Scientist: The target is a DUF3237 domain-containing protein from Thermomonosporaceae: MPTTEEILAELPATPEPAGLKPLFRGVWRLAPPLPAGPRVIIGITEGVIQGRGLTARLTGPAADWLTVAPDGIGTLDWRGQLVTDEGAVIYLHGTGRMDTTQGTGALAVGSCLFETGAKELRWLNTVQAVYRSRTVAFGTPEAAYHDEYFELV

The starting minibinder is: SRERLARSFRAMKRDFRRDMAKSPSSPEDKARWRAAFAPLEAMFDRRIRELDDDEDDDDDRRRRR

In silico complex, binder last:
């Protein structure tokens, strides 16, 4: 029986490069933040994503339950649900990291998973997305995230 | 590190004010957002004071300004 180290040694020393395939672009409009200590809750009032031949819009509650460390590093934990033009429901849950001290223009990077019962969108249930999110006009009524999503392949 | 972080918070606060001044929203909407944002700004102000206090040992450093 090979040891764990022997099994590791039989793997390629360098993994093959992974790919990031364009998935969605998105916009999320923000409510004013609610700081509850290190937790800063950021409601999401409107949202839309578009890509892969679908367009889906936020319905119902959504928020980012951001945690801000003493050094200003934020850890995102956000959830929401969308309805497509065809009426399909898509749940989203993402996490990420950002330097909150950058203010407007701050970049968050992270990952996102999707859940849907729509048969034509079943492919989405096995997608691991990664994203870049830019904070725009934070602190004003125009505050938003401008997002790019990629499928890890 | 501590001083750099305090400068970052001050810069972010100035950016909030600058962005609000450029906002095309109504004065009523801007006032509502400014009021709702005040607790967050107060949190940053407190962190700036804590970092400045940690780096300042006495009143002599304040006179250099």
């Amino acid at each position: 029986m090979p040891t764990t180290e022997e099994i590791l040694a039989e793997l390629p020393a360098t993994p093959e490069p992974a790919g990031l395939k364009p998935l969605f672009r998105g916009v999320w409009r923000l409510a004013p933040p609610l700081p509850a200590g290190p937790r800063v809750i950021i409601g999401i009032t409107e949202g839309v994503i578009q890509g892969r031949g679908l367009t889906a819009r936020l319905t119902g509650p959504a928020a980012d339950w951001l945690t801000v460390a003493p050094d200003g590093i934020g850890t995102l934990d956000w959830r929401g649900q969308l309805v497509t033009d065809e009426g399909a429901v898509i749940y989203l849950h993402g996490t990420g990291r950002m330097d909150t001290t950058q203010g407007t223009g701050a970049l968050a990077v992270g990952s996102c998973l999707f859940e849907t019962g729509a048969k034509e969108l079943r492919w989405l249930n096995t997608v691991q997305a990664v994203y870049r999110s830019r904070t725009v006009a934070f602190g004003t009524p125009e505050a938003a995230y401008h997002d790019e999503y990629f499928e890890l392949v | 590190s501590r001083e750099r972080l305090a400068r970052s918070f001050r810069a972010m606060k100035r950016d909030f004010r600058r962005d609000m001044a450029k906002s095309p929203s109504s004065p009523e909407d801007k006032a509502r957002w400014r009021a709702a944002f005040a607790p967050l700004e107060a949190m940053f102000d407190r962190r700036i004071r804590e970092l400045d206090d940690d780096e300042d040992d006495d009143d002599d450093r304040r006179r250099r300004r």

Where do they meet?

Colleague: Mostly on target loops. The binder's first helix lies against target Asp71 and the stretch from Thr101 to Thr104, then reaches Phe138 and Thr140. Its connecting loop meets target Pro141 and Glu142, and its second helix covers the proline-rich stretch from Leu30 to Pro35. Every structure and binding effect we discuss is predicted by computation, not measured.

Scientist: What happens with S23G, in the binder's connecting loop?

Colleague: Predicted affinity falls sharply. Ser23 hydrogen-bonds to target Glu142, whereas the glycine variant has no reliable pose. Glycine removes the hydroxyl and makes the backbone more flexible, and either could unsettle the loop.

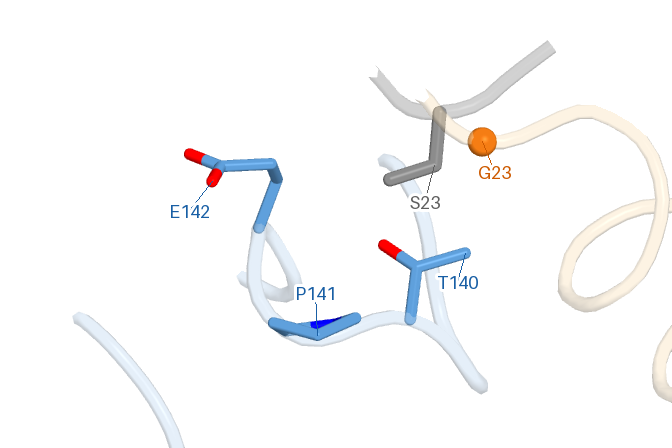
S23G beside target Thr140, Pro141 and Glu142, with the old side chain gray, the new one orange and target residues blue. Throughout, dashed lines are the polar contacts of just the one model drawn; some don't hold up in repeat predictions, and the text doesn't count them.

Scientist: And W33Y, in the second helix?

Colleague: That is a much better predicted binder and becomes the current lead. Trp33 spreads over target Leu30 to Pro32, Gly139 to Pro141, and Ala143. Tyrosine covers less but keeps Pro32 and Gly139 to Pro141, and adds a hydrogen bond to the Thr140 backbone. Binder Met20 also reaches target Pro141, though binder Phe9 and Arg47 lose contacts. A smaller ring with a polar tip may fit better between these loops.

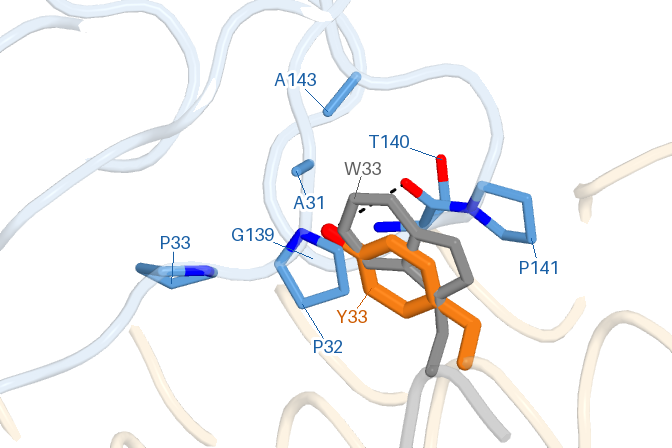
W33Y among target Ala31, Pro32, Pro33, Gly139, Thr140, Pro141 and Ala143.

Scientist: What does R7K do in the first helix?

Colleague: It is predicted to be neutral. Neither side chain makes a lasting contact with the target, and the positive charge is preserved. The lead keeps arginine.

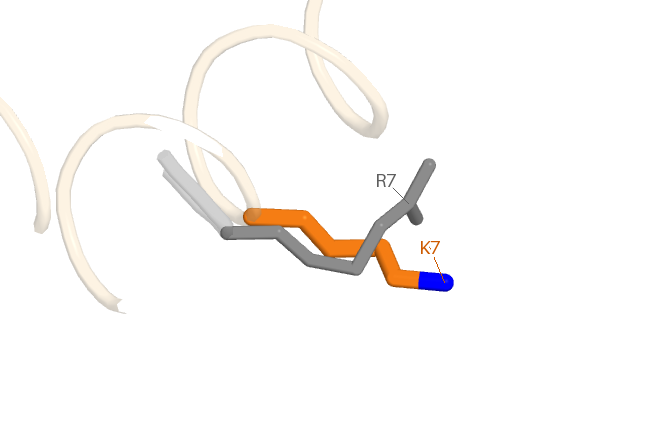
R7K, with no target residue near enough to be drawn.

Scientist: How about M12I, further along that helix?

Colleague: The modelled interaction gets weaker, so methionine stays. Met12 rests against target Gly103, while isoleucine touches Thr101 instead. In this pose, the shorter, branched side chain may be less able to reach the surface that the glycine leaves open.

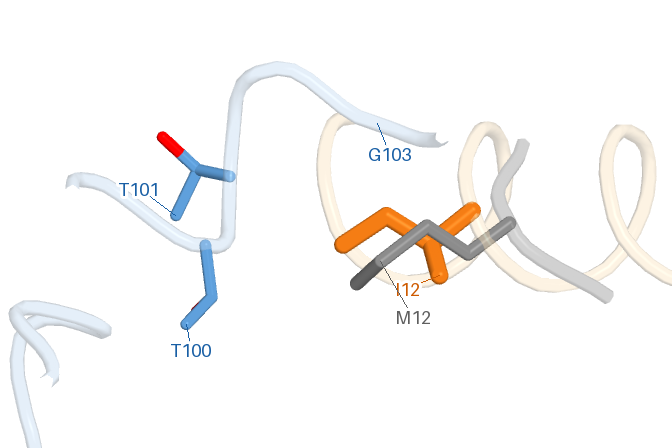
M12I near target Thr100, Thr101 and Gly103.

Scientist: What about F37M, a turn beyond binder Tyr33?

Colleague: It is a poorer predicted binder. Phe37 lies against target Pro33, Phe138 and Gly139, and methionine keeps the proline and glycine but loses Phe138. That suggests the contact between aromatic rings is worth having.

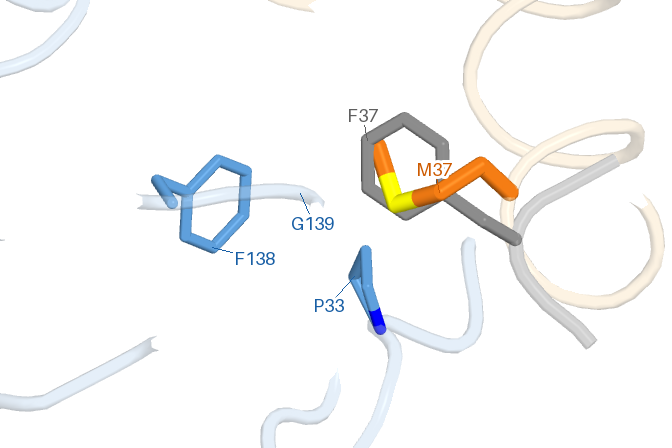
F37M with target Pro33, Phe138 and Gly139.

Scientist: Back in the loop, how does S23E fare?

Colleague: It is predicted to be strongly deleterious. Serine's hydrogen bond to target Glu142 gives way to a complex that cannot be placed with confidence. Glutamate would bring a negative charge near another, although the glycine result shows that repulsion isn't needed for a loss here.

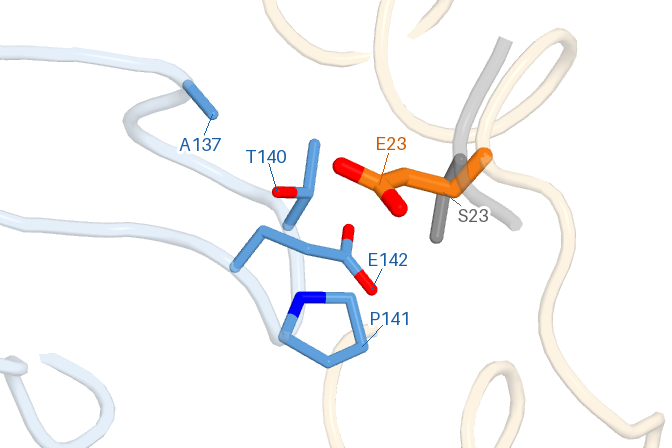
S23E laid onto the earlier design's pose, near target Ala137, Thr140, Pro141 and Glu142.

Scientist: And S23P?

Colleague: Predicted affinity again falls a long way, with no dependable pose. Proline restricts the backbone where glycine loosens it, yet both fare badly. Like glutamate, neither can donate a side-chain hydrogen bond to target Glu142, which is the likeliest common cause.

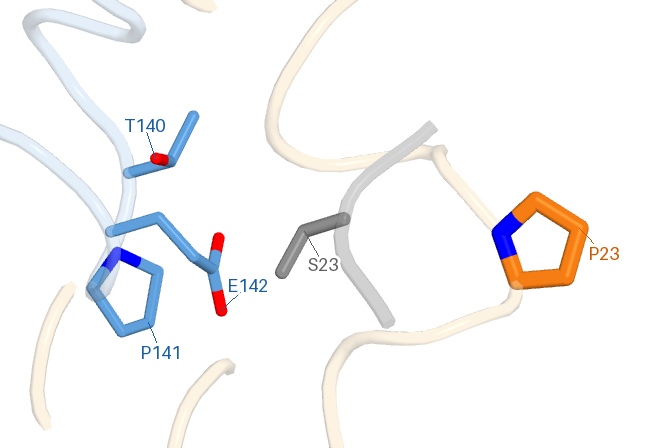
S23P laid onto the earlier design's pose, beside target Thr140, Pro141 and Glu142.

Scientist: What comes of F37I?

Colleague: It is predicted to weaken binding greatly. Isoleucine keeps target Gly139 and touches Pro32, but gives up both Pro33 and Phe138. Binder Phe9 regains target Thr101, apparently to little avail. Taken with methionine, this implies that the position needs the reach and flat face of a ring as well as hydrophobicity.

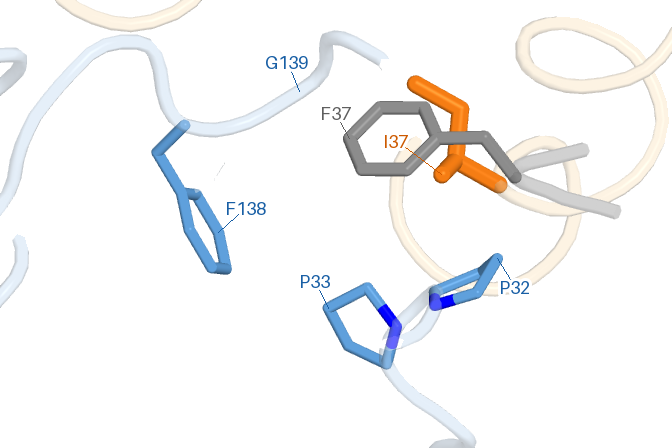
F37I among target Pro32, Pro33, Phe138 and Gly139.

Scientist: What is the effect of D19N, late in the first helix?

Colleague: Predicted affinity rises, and this joins W33Y in the current lead. Asp19 hydrogen-bonds to target Thr104, whereas asparagine sits against Ala137 and bonds to the Phe138 backbone. Binder Met12 also gains target Thr104, and binder Ser23 gains Thr140. An uncharged amide can both donate and accept hydrogen bonds, which plausibly suits the exposed backbone of this loop.

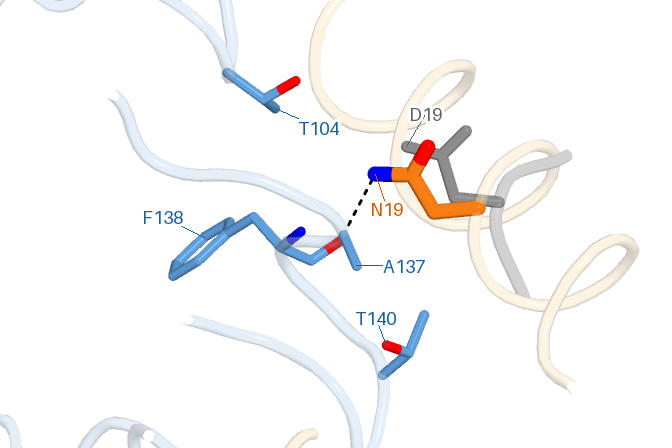
D19N with target Thr104, Ala137, Phe138 and Thr140.

Scientist: And R4Q, near the binder's N-terminus?

Colleague: Predicted affinity holds level, so Arg4 stays. The arginine has no persistent contact in this lead, while glutamine touches target Asp71. Binder Ser8 gains target Thr100 and binder Met20 loses Pro141, so the small changes may cancel.

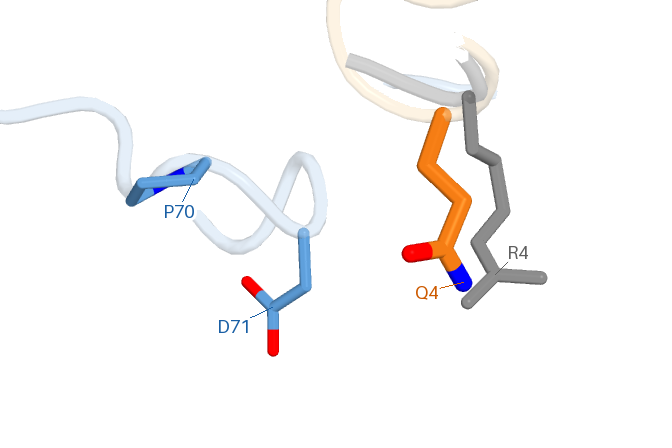
R4Q near target Pro70 and Asp71, with the old binder laid onto the new pose.

Scientist: What about its neighbour, with L5H?

Colleague: That is predicted to be deleterious. Leu5 nestles against target Asp71 and Thr101. Histidine keeps Asp71 and hydrogen-bonds to the Pro70 backbone, but loses Thr101, and binder Met43 comes off target Pro35. The new bond seems not to repay the lost packing.

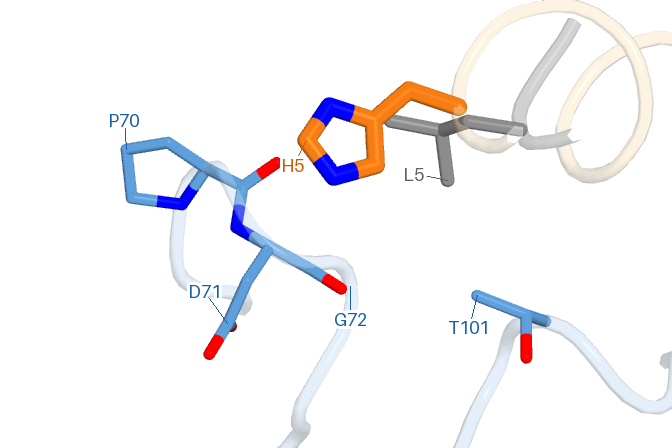
L5H beside target Pro70, Asp71, Gly72 and Thr101.

Scientist: How does R47F do, far along the second helix?

Colleague: The modelled interaction is about as strong as before, and the lead is unchanged. Arg47 here bonds to the backbone of target Pro70, while phenylalanine lies against Ala69 and Pro70. Binder Phe9 and Met12 rearrange their contacts, and binder Met43 loses target Pro35. Packing appears to serve about as well as the polar contact.

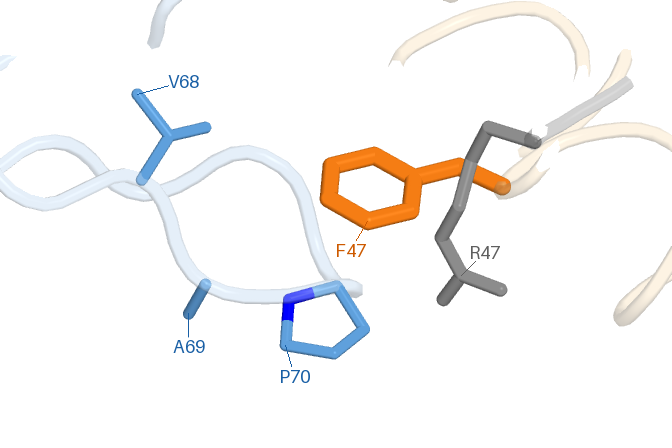
R47F next to target Val68, Ala69 and Pro70.

Scientist: What does M12I do on the lead that now carries Asn19?

Colleague: This time it is predicted to be neutral, and it isn't kept. Met12 now touches target Thr100, Gly103 and Thr104, while isoleucine touches Thr104 and Phe138. Binder Arg4, Arg7 and Ser8 gain contacts, but binder Phe16 and Met20 lose some, and Tyr33 loses its bond to target Thr140. The cost of a substitution evidently depends on the design around it.

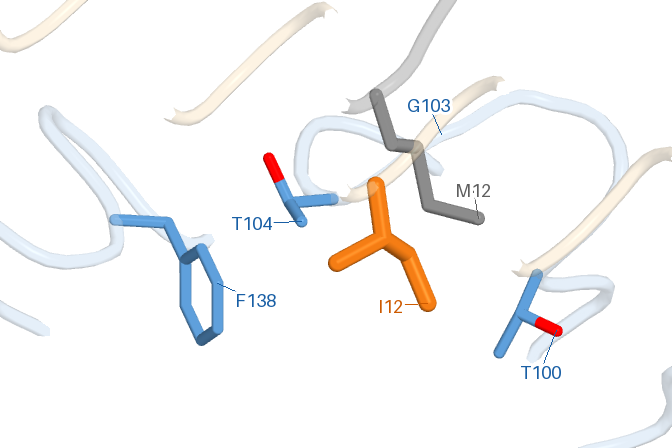
M12I with target Thr100, Gly103, Thr104 and Phe138.

Scientist: And D29N, early in the second helix?

Colleague: Predicted binding is essentially unchanged, so aspartate remains. Either residue only grazes target Pro141, although binder Met12 loses target Thr100 in the variant. Removing a charge seems to matter little at this rim of the interface.

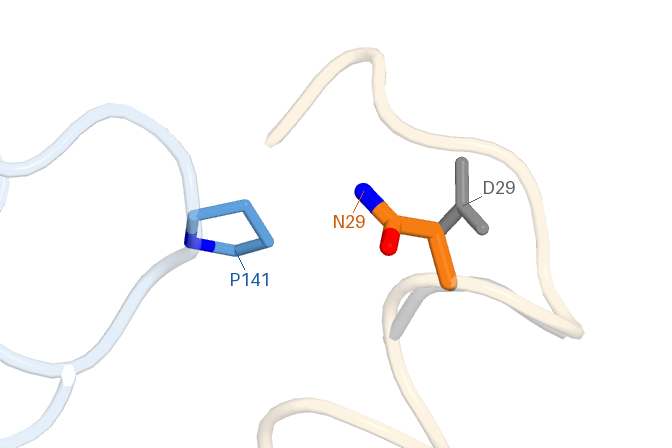
D29N near target Pro141.

Scientist: What about a polar side chain at binder position 12, with M12N?

Colleague: It is neither a better nor a poorer predicted binder, and the lead keeps Met12. Methionine lies against target Thr100, Gly103 and Thr104. Asparagine still touches the last two and hydrogen-bonds to the backbones of Thr100 and Thr104. Polar bonding can apparently stand in for hydrophobic contact on this loop.

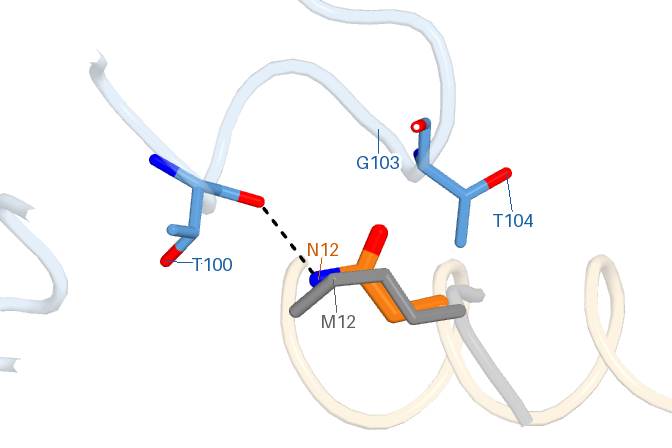
M12N beside target Thr100, Gly103 and Thr104.

Scientist: What happens with R32P, just before binder Tyr33?

Colleague: It is predicted to strengthen binding and is carried into the current lead. Arg32 has no stable contact, and the new proline only brushes the target's own Pro32. Further off, binder Ser1 forms a backbone hydrogen bond with target Pro70, Arg4 meets target Asp71, and Arg7 meets target Thr101. Meanwhile binder Met12 and Met20 lose contacts, and Tyr33 loses its bond to target Thr140. Proline may reshape the helix and shift how the binder sits, but the local contact doesn't explain the gain.

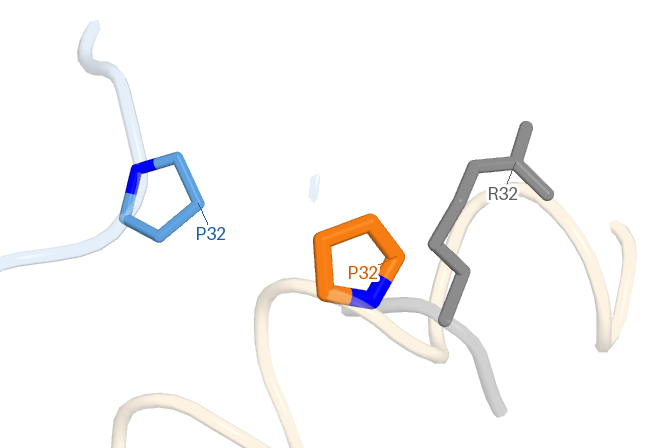
Binder R32P near the target's Pro32.

Scientist: And S8N, in the first helix?

Colleague: The modelled interaction gets much weaker. Ser8 hydrogen-bonds to target Thr100 and to the Thr101 backbone. Asparagine keeps the Thr100 bond but merely touches Thr101. Binder Ser1, Arg4 and Arg7 lose their holds on target Pro70, Asp71 and Thr101, despite small gains along the second helix. The larger side chain probably pushes this end of the helix away.

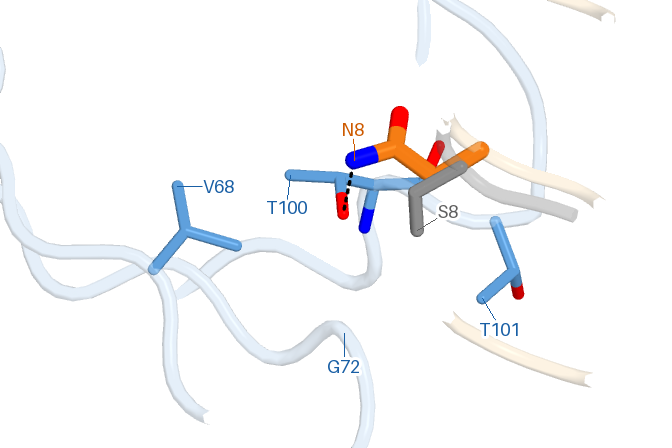
S8N among target Val68, Gly72, Thr100 and Thr101.

Scientist: What does reversing a charge with R47D do?

Colleague: It is predicted to be neutral, and arginine stays. In this lead Arg47 touches target Pro38 and bonds to the Val68 backbone, while aspartate makes no sustained contact. Since phenylalanine is also tolerated, this position probably contributes little.

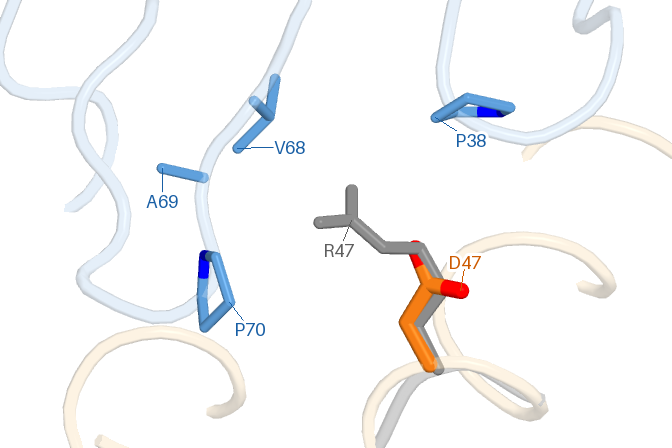
R47D near target Pro38, Val68, Ala69 and Pro70.

Scientist: How about S23Y?

Colleague: Predicted affinity falls, so serine is retained. Ser23 touches target Thr140 and bonds to Glu142. Tyrosine lies against Ala137 and Glu142 without that bond, and binder Pro24 loses Glu142, though binder Asp29 gains target Pro141. Its hydroxyl presumably sits too far out to replace serine's. The ring's packing may soften the loss relative to the other replacements, but those are made on an earlier lead.

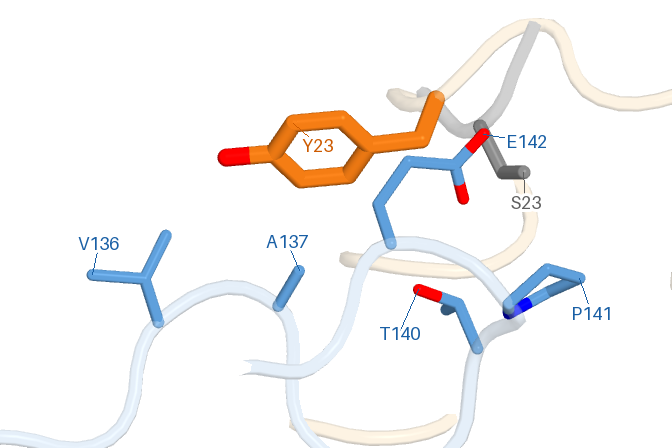
S23Y with target Val136, Ala137, Thr140, Pro141 and Glu142.

Scientist: Which design comes out best overall?

Colleague: The one with D19N/R32P/W33Y, a much better predicted binder than the start, with a confidently modelled interface: SRERLARSFRAMKRDFRRNMAKSPSSPEDKAPYRAAFAPLEAMFDRRIRELDDDEDDDDDRRRRR

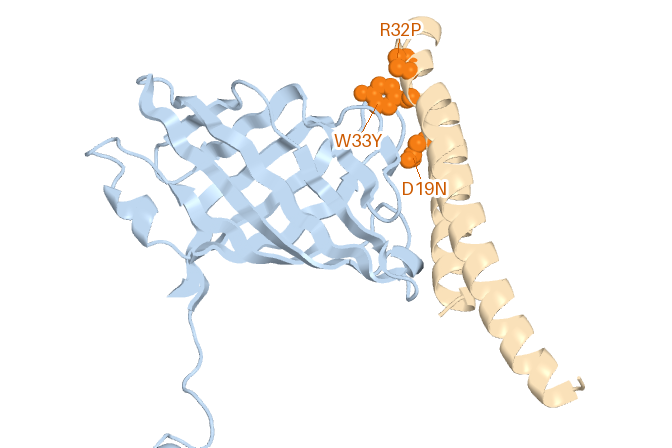
The whole final complex, with the target pale blue, the binder pale orange and the side chains that differ from the start as orange spheres.

Scientist: So what does this target want from a binder?

Colleague: The predictions favor aromatic rings between its proline-rich stretch and the loop around Gly139. At binder position 33, tyrosine is preferred to tryptophan. It packs against both loops, and its backbone hydrogen bond goes to target Leu30 in the final model. Position 37 favors phenylalanine against target Phe138.

Around those rings, they favor compact polar side chains: binder Ser23 for target Glu142, Asn19 for the target Phe138 backbone, and Ser8 for target Thr100 and Thr101. Leucine is preferred to histidine at binder position 5, and proline helps at 32, perhaps indirectly. Positions 4, 7, 29 and 47 tolerate the substitutions tried, while tolerance at 12 depends on context.

The changes to avoid, by these predictions, are replacing Ser23, enlarging Ser8 and trading Phe37 for an aliphatic side chain. An added contact is no guarantee of higher predicted affinity, especially when it displaces others.